# Designing a nanobody against a Nostocales toxin

The target is a toxin from Nostocales, or possibly one domain of it: MSRRCELTELADQDIFEVSVYVAQNLGVAAAQRFIDTINEKFQLLANSPGLGRSRLDLAPELRSFPVGKYIIFYRPISEGILVVRVLHGARDITSIFEAEQDS

The starting binder is a nanobody, numbered sequentially along its chain: EVQLVESGGGLVQPGGSLRLSCAASGRTSRVYLMGWFRQAPGQEREFVALIFWAVDVADYSDSAKGRFTISRDNAKNTVYLQMNSLKPEDTGVYFCAARSYFANRYSYWGQGTQVTVSS

Structure prediction before any mutation:
């Protein structure tokens, strides 16, 4: 049975925005490598959802996994993961998740 | 579900110019990269030029640098390849390509447009 890796709309937008930033600052090849790397980590986490660190401080069942300067935020789901956000580690993560809870 | 339609190919003499167009339609919101590959008979497709969809950041093959320019028109969802100083070795079918970011990652291809450079 294949492991599922689903993305929220915000996670899709996050990946797009990061790829634009990487392309602008490091070039097209670097952006392609970032996308390939993030997809690889999504599959790794879908196969082993417990690999990331628990982030109950931010949201129920939330876990995080670093990829370079960025952090994958995800929840385990039946037979895989749901990717919630992909954020730069220097961002105000707590404020971002507080805003999502209010919506 | 991204459709790519190329146009602008044709027969041209060495030293001439052509401008290829690629119109994208369908679900383009996840496309981050578009560009051009080419294929001569009996050869594998080779990279020509790529451009990031949201910004004007481009990459070129060694054979394209200095002669070809990739650009985009966001209002028309169209990517262009201006080809100058064309050589017989530029002959081939030019394919528009698009790449999206997702777990199922897709490379989307157009039908191709023929470019022939000969006397």

All structures and outcomes here are computed predictions, not measurements of binding.

## 1. Binder positions 50 and 55

Problem: The starting design has no reliable predicted placement, so its contacts are unknown. What does Leu50→Thr + Val55→Ile, both in CDR2, do?

Solution: The predicted effect is positive, and this becomes the best design so far. Ile55 rests against the target's Val20 and Gln24, while Thr50 grazes its Val28 and Gln32. Isoleucine's extra carbon may help it reach the target helix, though either change could be responsible.

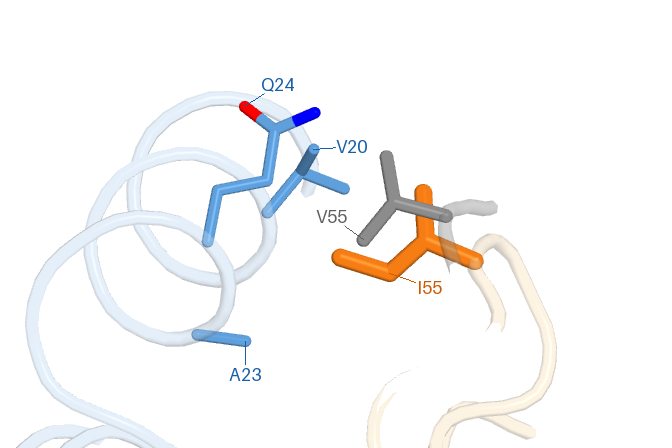
Val55→Ile beside the target's Val20, Ala23 and Gln24, with the old side chain gray, the new one orange and target residues blue. The close-ups each come from a single predicted structure, whose polar contacts are dashed; the text goes by what most predictions agree on, which may be fewer bonds.

## 2. Binder positions 52 and 57

Problem: In CDR2, Phe52 covers the target's Ser19, Ala23, Val28 and Ala31, and Val57 brushes its Ala23 and Val28. How does Phe52→Thr + Val57→Pro fare?

Solution: The predicted effect is strongly negative, and the variant is dropped. It has no dependable placement. Threonine probably covers too little of the ring's patch, and proline may distort the loop.

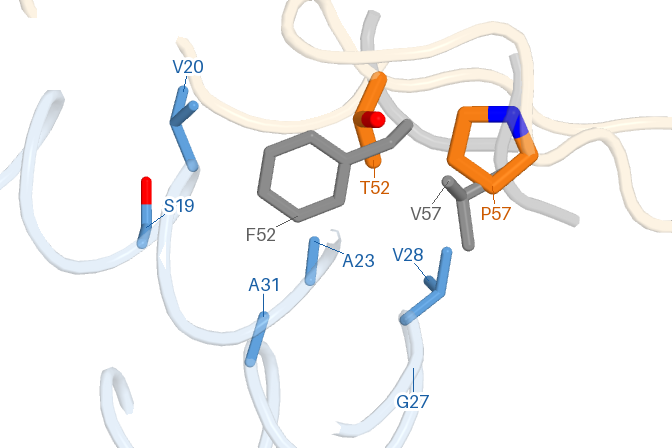
Phe52→Thr + Val57→Pro near the target's Ser19, Ala23, Val28 and Ala31.

## 3. Binder positions 52 and 99

Problem: Phe52 lies on that same patch, while Arg99 in CDR3 forms a salt bridge with the target's Asp36. What follows from Phe52→His + Arg99→Lys?

Solution: A large positive effect is predicted, and both changes carry forward. His52 contacts the target's Phe16, Val20 and Ala23 and hydrogen-bonds to its Ser19. Lys99 keeps the salt bridge and adds contact with the target's Gln32. The binder's Tyr101 also gains a hydrogen bond to the target's Asp12, while losing other contacts. Histidine plausibly suits a partly polar site by offering both a flat ring and a hydrogen bond, but its share of the gain is unknown.

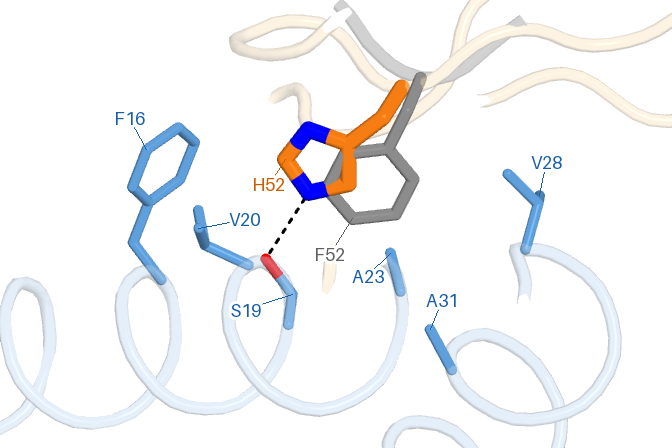
Phe52→His among the target's Phe16, Ser19, Val20 and Ala23.

## 4. Binder positions 33 and 99

Problem: Leu33 in CDR1 meets the target's Val28 and Gln32, and Lys99 pairs with its Asp36. What happens with Leu33→Ala + Lys99→Asn?

Solution: The predicted effect is negative, so neither change stays. Ala33 only skims leucine's partners. Asn99 hydrogen-bonds to the target's Gln32, but the salt bridge is gone. New hydrogen bonds apparently fail to repay the lost charge pairing and nonpolar contact.

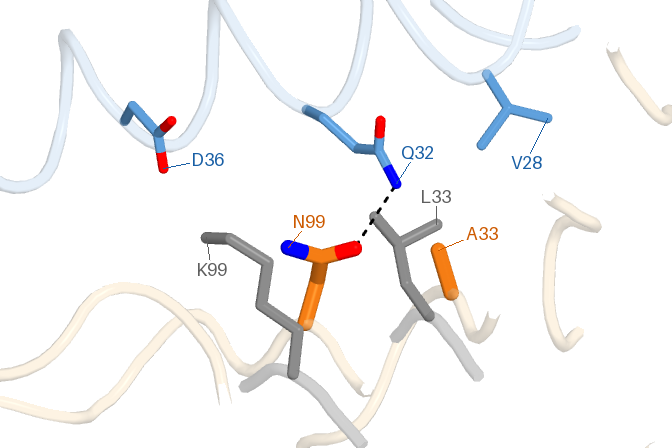
Leu33→Ala + Lys99→Asn by the target's Val28, Gln32 and Asp36.

## 5. Binder positions 30 and 52

Problem: Arg30 in CDR1 makes a salt bridge with the target's Asp12, and His52 hydrogen-bonds to its Ser19. Where does Arg30→Gly + His52→Phe lead?

Solution: The variant is discarded, with a strongly negative predicted effect. Gly30 makes no lasting contact, and Phe52 returns to its earlier patch without the hydrogen bond. The binder's Tyr101 also lets go of the target's Asp12. Losing several polar links together probably explains the drop.

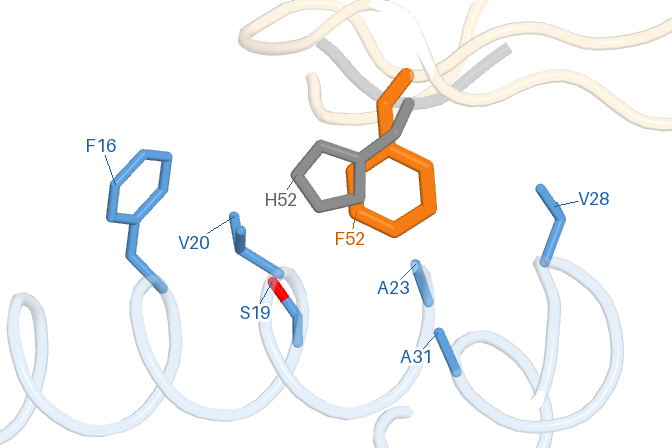
His52→Phe beside the target's Phe16, Ser19, Ala23 and Val28.

## 6. Binder positions 51 and 106

Problem: Ile51 in CDR2 has no regular target contact, and Tyr106 in CDR3 just grazes the target's Gln32. What comes of Ile51→Thr + Tyr106→Ala?

Solution: The effect is predicted to be positive, making this the best design so far. Thr51 brushes the target's Val28 and Ala106 stays clear, which explains little. Elsewhere, the binder's Tyr101 gains contact with the target's Phe16 and a backbone hydrogen bond to its Asn39. The binder's Phe102 reaches the target's Phe42, although it and the binder's Asn104 lose hydrogen bonds. The benefit may come indirectly, through CDR3 settling differently.

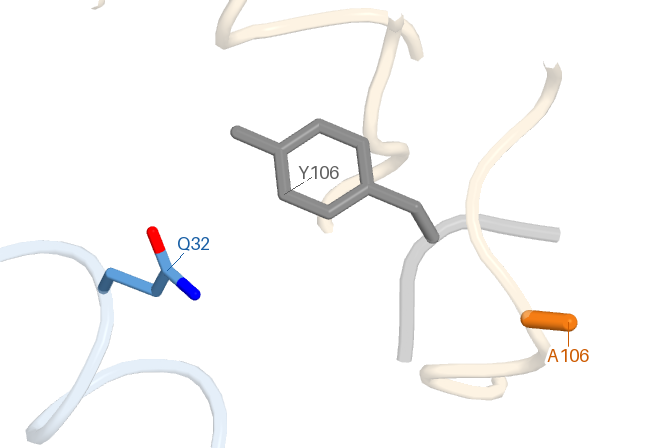
Tyr106→Ala near the target's Gln32.

## 7. Binder positions 52 and 99

Problem: His52 bonds to the target's Ser19, and Lys99 to its Asp36. How does the design respond to His52→Leu + Lys99→Asn?

Solution: The predicted effect is sharply negative, and the changes are set aside. No trustworthy placement emerges. Leucine cannot make histidine's hydrogen bond and asparagine has no charge, so the binder probably loses two anchors at once.

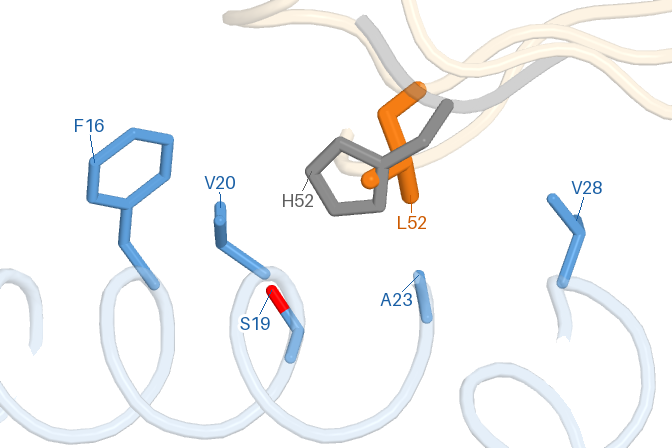
His52→Leu near the target's Phe16, Ser19, Val20 and Ala23.

## 8. Binder positions 101 and 103

Problem: In CDR3, Tyr101 lies against the target's Asp12, Ile15 and Phe16, hydrogen-bonding to Asp12 and, through its backbone, to Asn39. Ala103 makes no lasting contact. What does Tyr101→Phe + Ala103→Val bring?

Solution: A negative effect is predicted, so the best design so far stands. Phe101 keeps the ring contacts but neither hydrogen bond. Val103 reaches the target's Cys5, Phe42 and Gln43, while the binder's Phe102 loses its hold on the target's Cys5, Leu7 and Phe42. Valine may be displacing its larger neighbor.

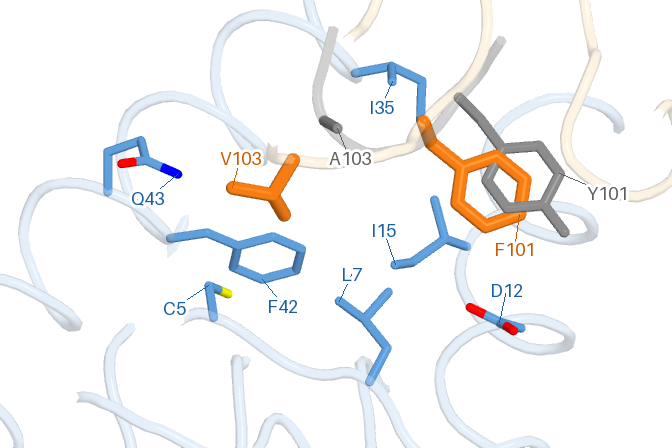
Tyr101→Phe + Ala103→Val with the target's Cys5, Asp12, Ile15 and Phe42.

## 9. Binder positions 101 and 104

Problem: Tyr101 hydrogen-bonds to the target's Asp12, whereas Asn104 in CDR3 now has no steady partner. What about Tyr101→Phe + Asn104→Ser?

Solution: The predicted effect is negative, and this pair is also dropped. Phe101 again keeps the ring contacts without the hydrogen bonds, and Ser104 stays off the target. The missing tyrosine hydroxyl is the likeliest cause, although that change is not tested alone.

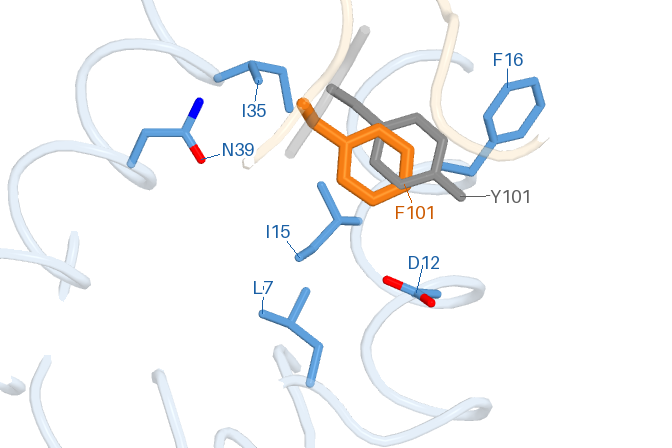
Tyr101→Phe beside the target's Asp12, Ile15, Phe16 and Asn39.

## 10. Binder positions 33 and 102

Problem: Leu33 touches the target's Val28 and Gln32, and Phe102 in CDR3 sits against its Cys5, Leu7 and Phe42. How does Leu33→Val + Phe102→Ile turn out?

Solution: Neither change is kept, as the predicted effect is negative. Val33 retains both partners, but Ile102 only skims the target's Leu7 and Asn39. A shorter, branched side chain seems unable to span this nonpolar patch.

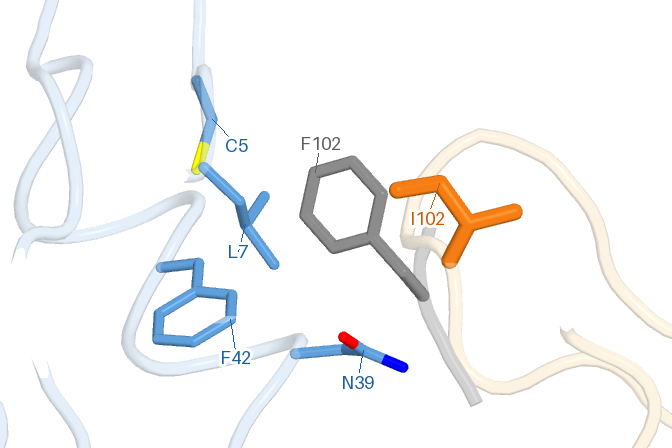
Phe102→Ile near the target's Cys5, Leu7, Asn39 and Phe42.

## 11. Binder positions 57 and 101

Problem: Val57 rests on the target's Ala23 and Val28, and Tyr101 engages its Asp12, Ile15 and Phe16. What results from Val57→Ile + Tyr101→Leu?

Solution: The prediction shows a large negative effect, and the variant goes no further. Ile57 trades the target's Ala23 for Gln24. Leu101 touches the target's Phe16 and Ile35 and keeps the backbone bond to Asn39, but loses Asp12 and Ile15. Removing both ring and hydroxyl may cost more than removing the hydroxyl alone.

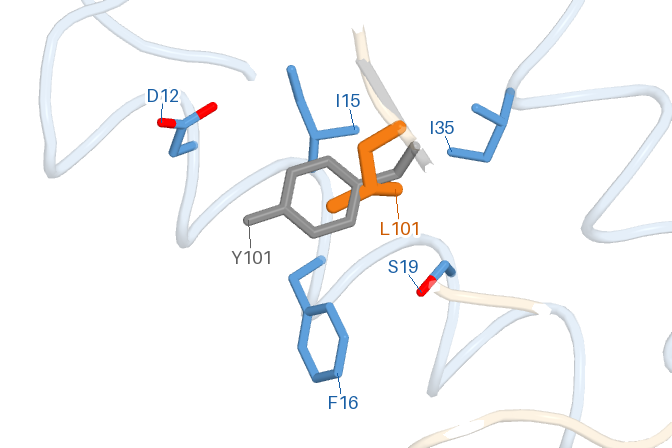
Tyr101→Leu among the target's Asp12, Ile15, Phe16 and Ile35.

## 12. Binder positions 32 and 33

Problem: In CDR1, Tyr32 contacts the target's Phe16, Ser19 and Ile35, while Leu33 meets its Val28 and Gln32. What is the effect of Tyr32→Lys + Leu33→Val?

Solution: The predicted effect is strongly negative, and both are rejected. The binder cannot be placed with confidence. Since Val33 kept its contacts in variant 10, suspicion falls on lysine, which would bring a charge to a mostly nonpolar site.

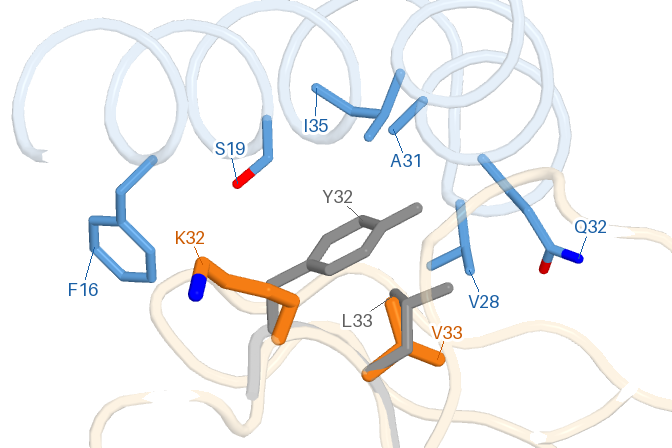
Tyr32→Lys + Leu33→Val, laid onto the earlier design's pose, near the target's Phe16, Ser19, Val28 and Ile35.

## 13. Binder positions 54 and 101

Problem: Ala54 in CDR2 and Tyr101 both touch the target's Phe16, and Tyr101 also bonds to its Asp12. How does Ala54→Asn + Tyr101→Leu compare?

Solution: Its predicted effect is heavily negative, leaving the best design so far unchanged. Asn54 still meets the target's Phe16, but the binder's His52 no longer does. Leu101 keeps nonpolar contacts, this time including the target's Ile15, yet again misses Asp12. That shared loss suggests greasy contact cannot replace tyrosine here.

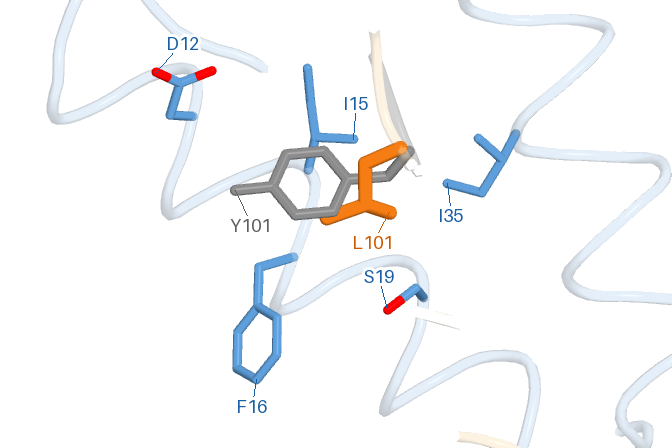
Tyr101→Leu beside the target's Asp12, Ile15, Phe16 and Ile35.

## 14. Binder positions 58 and 102

Problem: Ala58 in CDR2 lightly touches the target's Val28, and Phe102 covers its Cys5, Leu7 and Phe42. What does Ala58→Leu + Phe102→Tyr do?

Solution: A strongly negative effect is predicted, so neither carries forward. Leu58 has no steady contact. Tyr102 keeps phenylalanine's partners and adds hydrogen bonds to the target's Cys5 backbone and Asn39, while the binder's Tyr101 loses its own bond to Asn39. These contacts do not explain so large a drop.

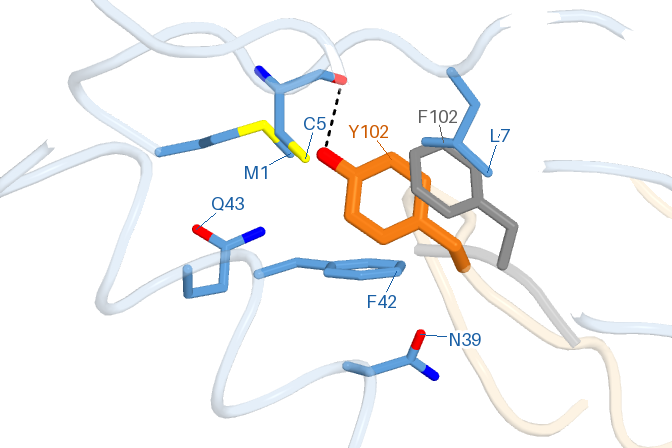
Phe102→Tyr with the target's Cys5, Leu7, Asn39 and Phe42.

## 15. Binder positions 32 and 59

Problem: Tyr32 lies against the target's Phe16, Ser19 and Ile35, and Asp59 in CDR2 skims its Val28 and Ala29. What happens with Tyr32→His + Asp59→Ile?

Solution: The pair is dropped after a sharply negative predicted effect. The complex has no reliable arrangement. Smaller, more polar histidine may fill tyrosine's site poorly, though Ile59 could also contribute.

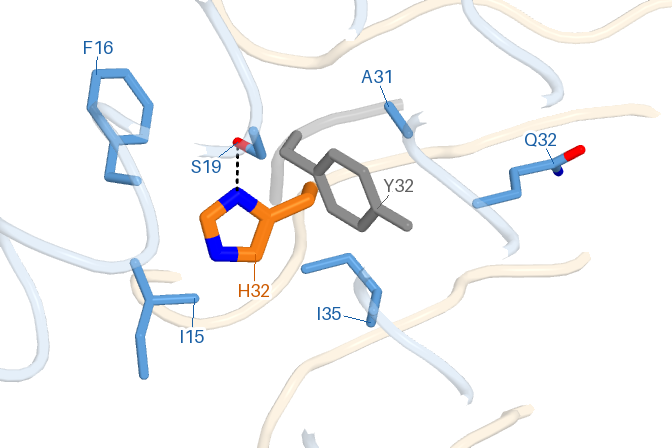
Tyr32→His near the target's Phe16, Ser19 and Ile35.

## 16. Binder positions 32 and 50

Problem: Tyr32 has those same partners, and Thr50 rests on the target's Val28. Where does Tyr32→Phe + Thr50→Ser leave the design?

Solution: The predicted effect is large and negative, and the variant is set aside. Phe32 keeps the target's Ser19 and Ile35 but swaps its Phe16 for Gln32. Ser50 only grazes the target's Val28. The lost hydroxyl and methyl may each loosen the fit, though these modest shifts hardly account for the size of the effect.

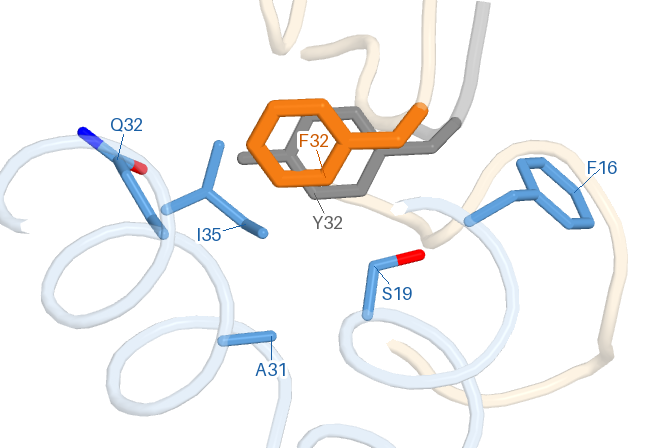
Tyr32→Phe among the target's Phe16, Ser19, Gln32 and Ile35.

## 17. Binder positions 52 and 101

Problem: His52 and Tyr101 hydrogen-bond to the target's Ser19 and Asp12, respectively. What follows from His52→Phe + Tyr101→Phe?

Solution: Both changes are discarded, since the predicted effect is strongly negative. No convincing placement remains. Each phenylalanine has appeared in variants that could be placed, so losing both side-chain hydrogen bonds together may be what unsettles this one.

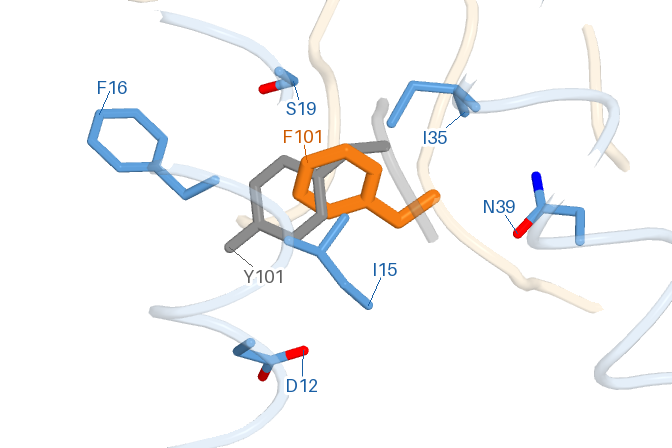
Tyr101→Phe near the target's Asp12, Ile15 and Phe16.

## 18. Binder positions 31 and 52

Problem: Val31 in CDR1 has no regular contact, while His52 touches the target's Phe16, Ser19, Val20 and Ala23. How does Val31→Met + His52→Ser fare?

Solution: The effect is predicted to be strongly negative, and neither stays. The binder's position becomes uncertain. Serine can hydrogen-bond but is probably too short to stand in for the ring. Methionine's part is unknown.

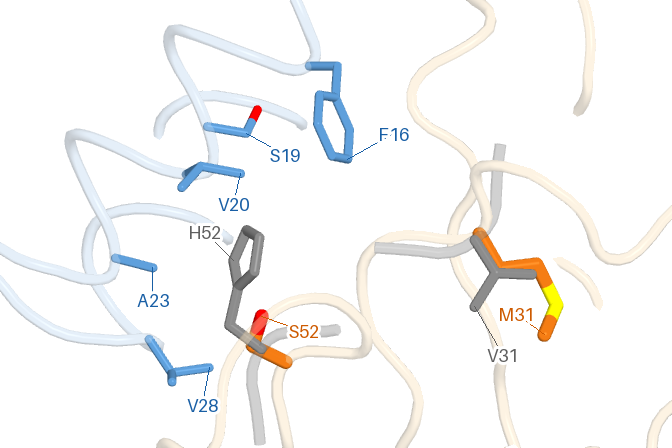
Val31→Met + His52→Ser near the target's Phe16, Ser19, Val20 and Ala23.

## 19. Binder positions 32 and 102

Problem: Tyr32 touches the target's Phe16, Ser19 and Ile35, and Phe102 its Cys5, Leu7 and Phe42. What comes of Tyr32→Ile + Phe102→Met?

Solution: The predicted effect is negative, so the variant is not kept. Met102 preserves phenylalanine's contacts and adds a backbone hydrogen bond to the target's Asn39. Ile32 keeps the target's Ser19 and Ile35 but loses its Phe16, as do the binder's His52 and Tyr101. Uncovering that aromatic side chain is a plausible cost.

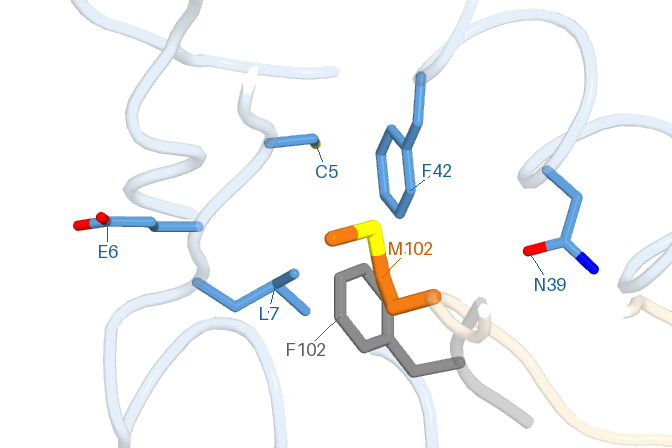
Phe102→Met beside the target's Cys5, Leu7, Asn39 and Phe42.

## What this target wants from a binder

The best design overall is variant 6, carrying Leu50→Thr + Ile51→Thr + Phe52→His + Val55→Ile + Arg99→Lys + Tyr106→Ala. Its modelled interface is confident, and its predicted effect relative to the start is strongly positive.

Its sequence is: EVQLVESGGGLVQPGGSLRLSCAASGRTSRVYLMGWFRQAPGQEREFVATTHWAIDVADYSDSAKGRFTISRDNAKNTVYLQMNSLKPEDTGVYFCAAKSYFANRASYWGQGTQVTVSS

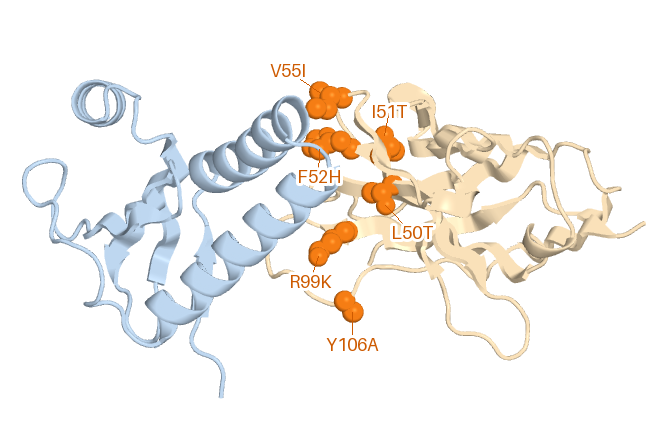
The whole final complex, with the target pale blue, the binder pale orange and side chains that differ from the start as orange spheres.

The predictions favor a mostly nonpolar interface held by a few polar links. On the binder, they favor rings that also hydrogen-bond: His52 to the target's Ser19, and Tyr101 to its Asp12. They also favor positive charges at binder positions 30 and 99, facing the target's Asp12 and Asp36.

For packing, the binder's Tyr32 joins His52, Ala54 and Tyr101 around the target's Phe16, while the binder's Phe102 spans the target's Cys5, Leu7 and Phe42. Modest side chains, the binder's Leu33, Thr50, Ile55 and Val57, cover the target's surface from Val20 to Gln32.

The predictions argue against removing those charges, replacing the rings at binder positions 32, 52, 101 and 102, or crowding Phe102 with a larger neighbor. Extra hydrogen bonds alone do not guarantee a gain. Because every variant pairs two changes, these preferences are inferences, firmest at binder positions 32, 52 and 101, where different pairings repeatedly point the same way.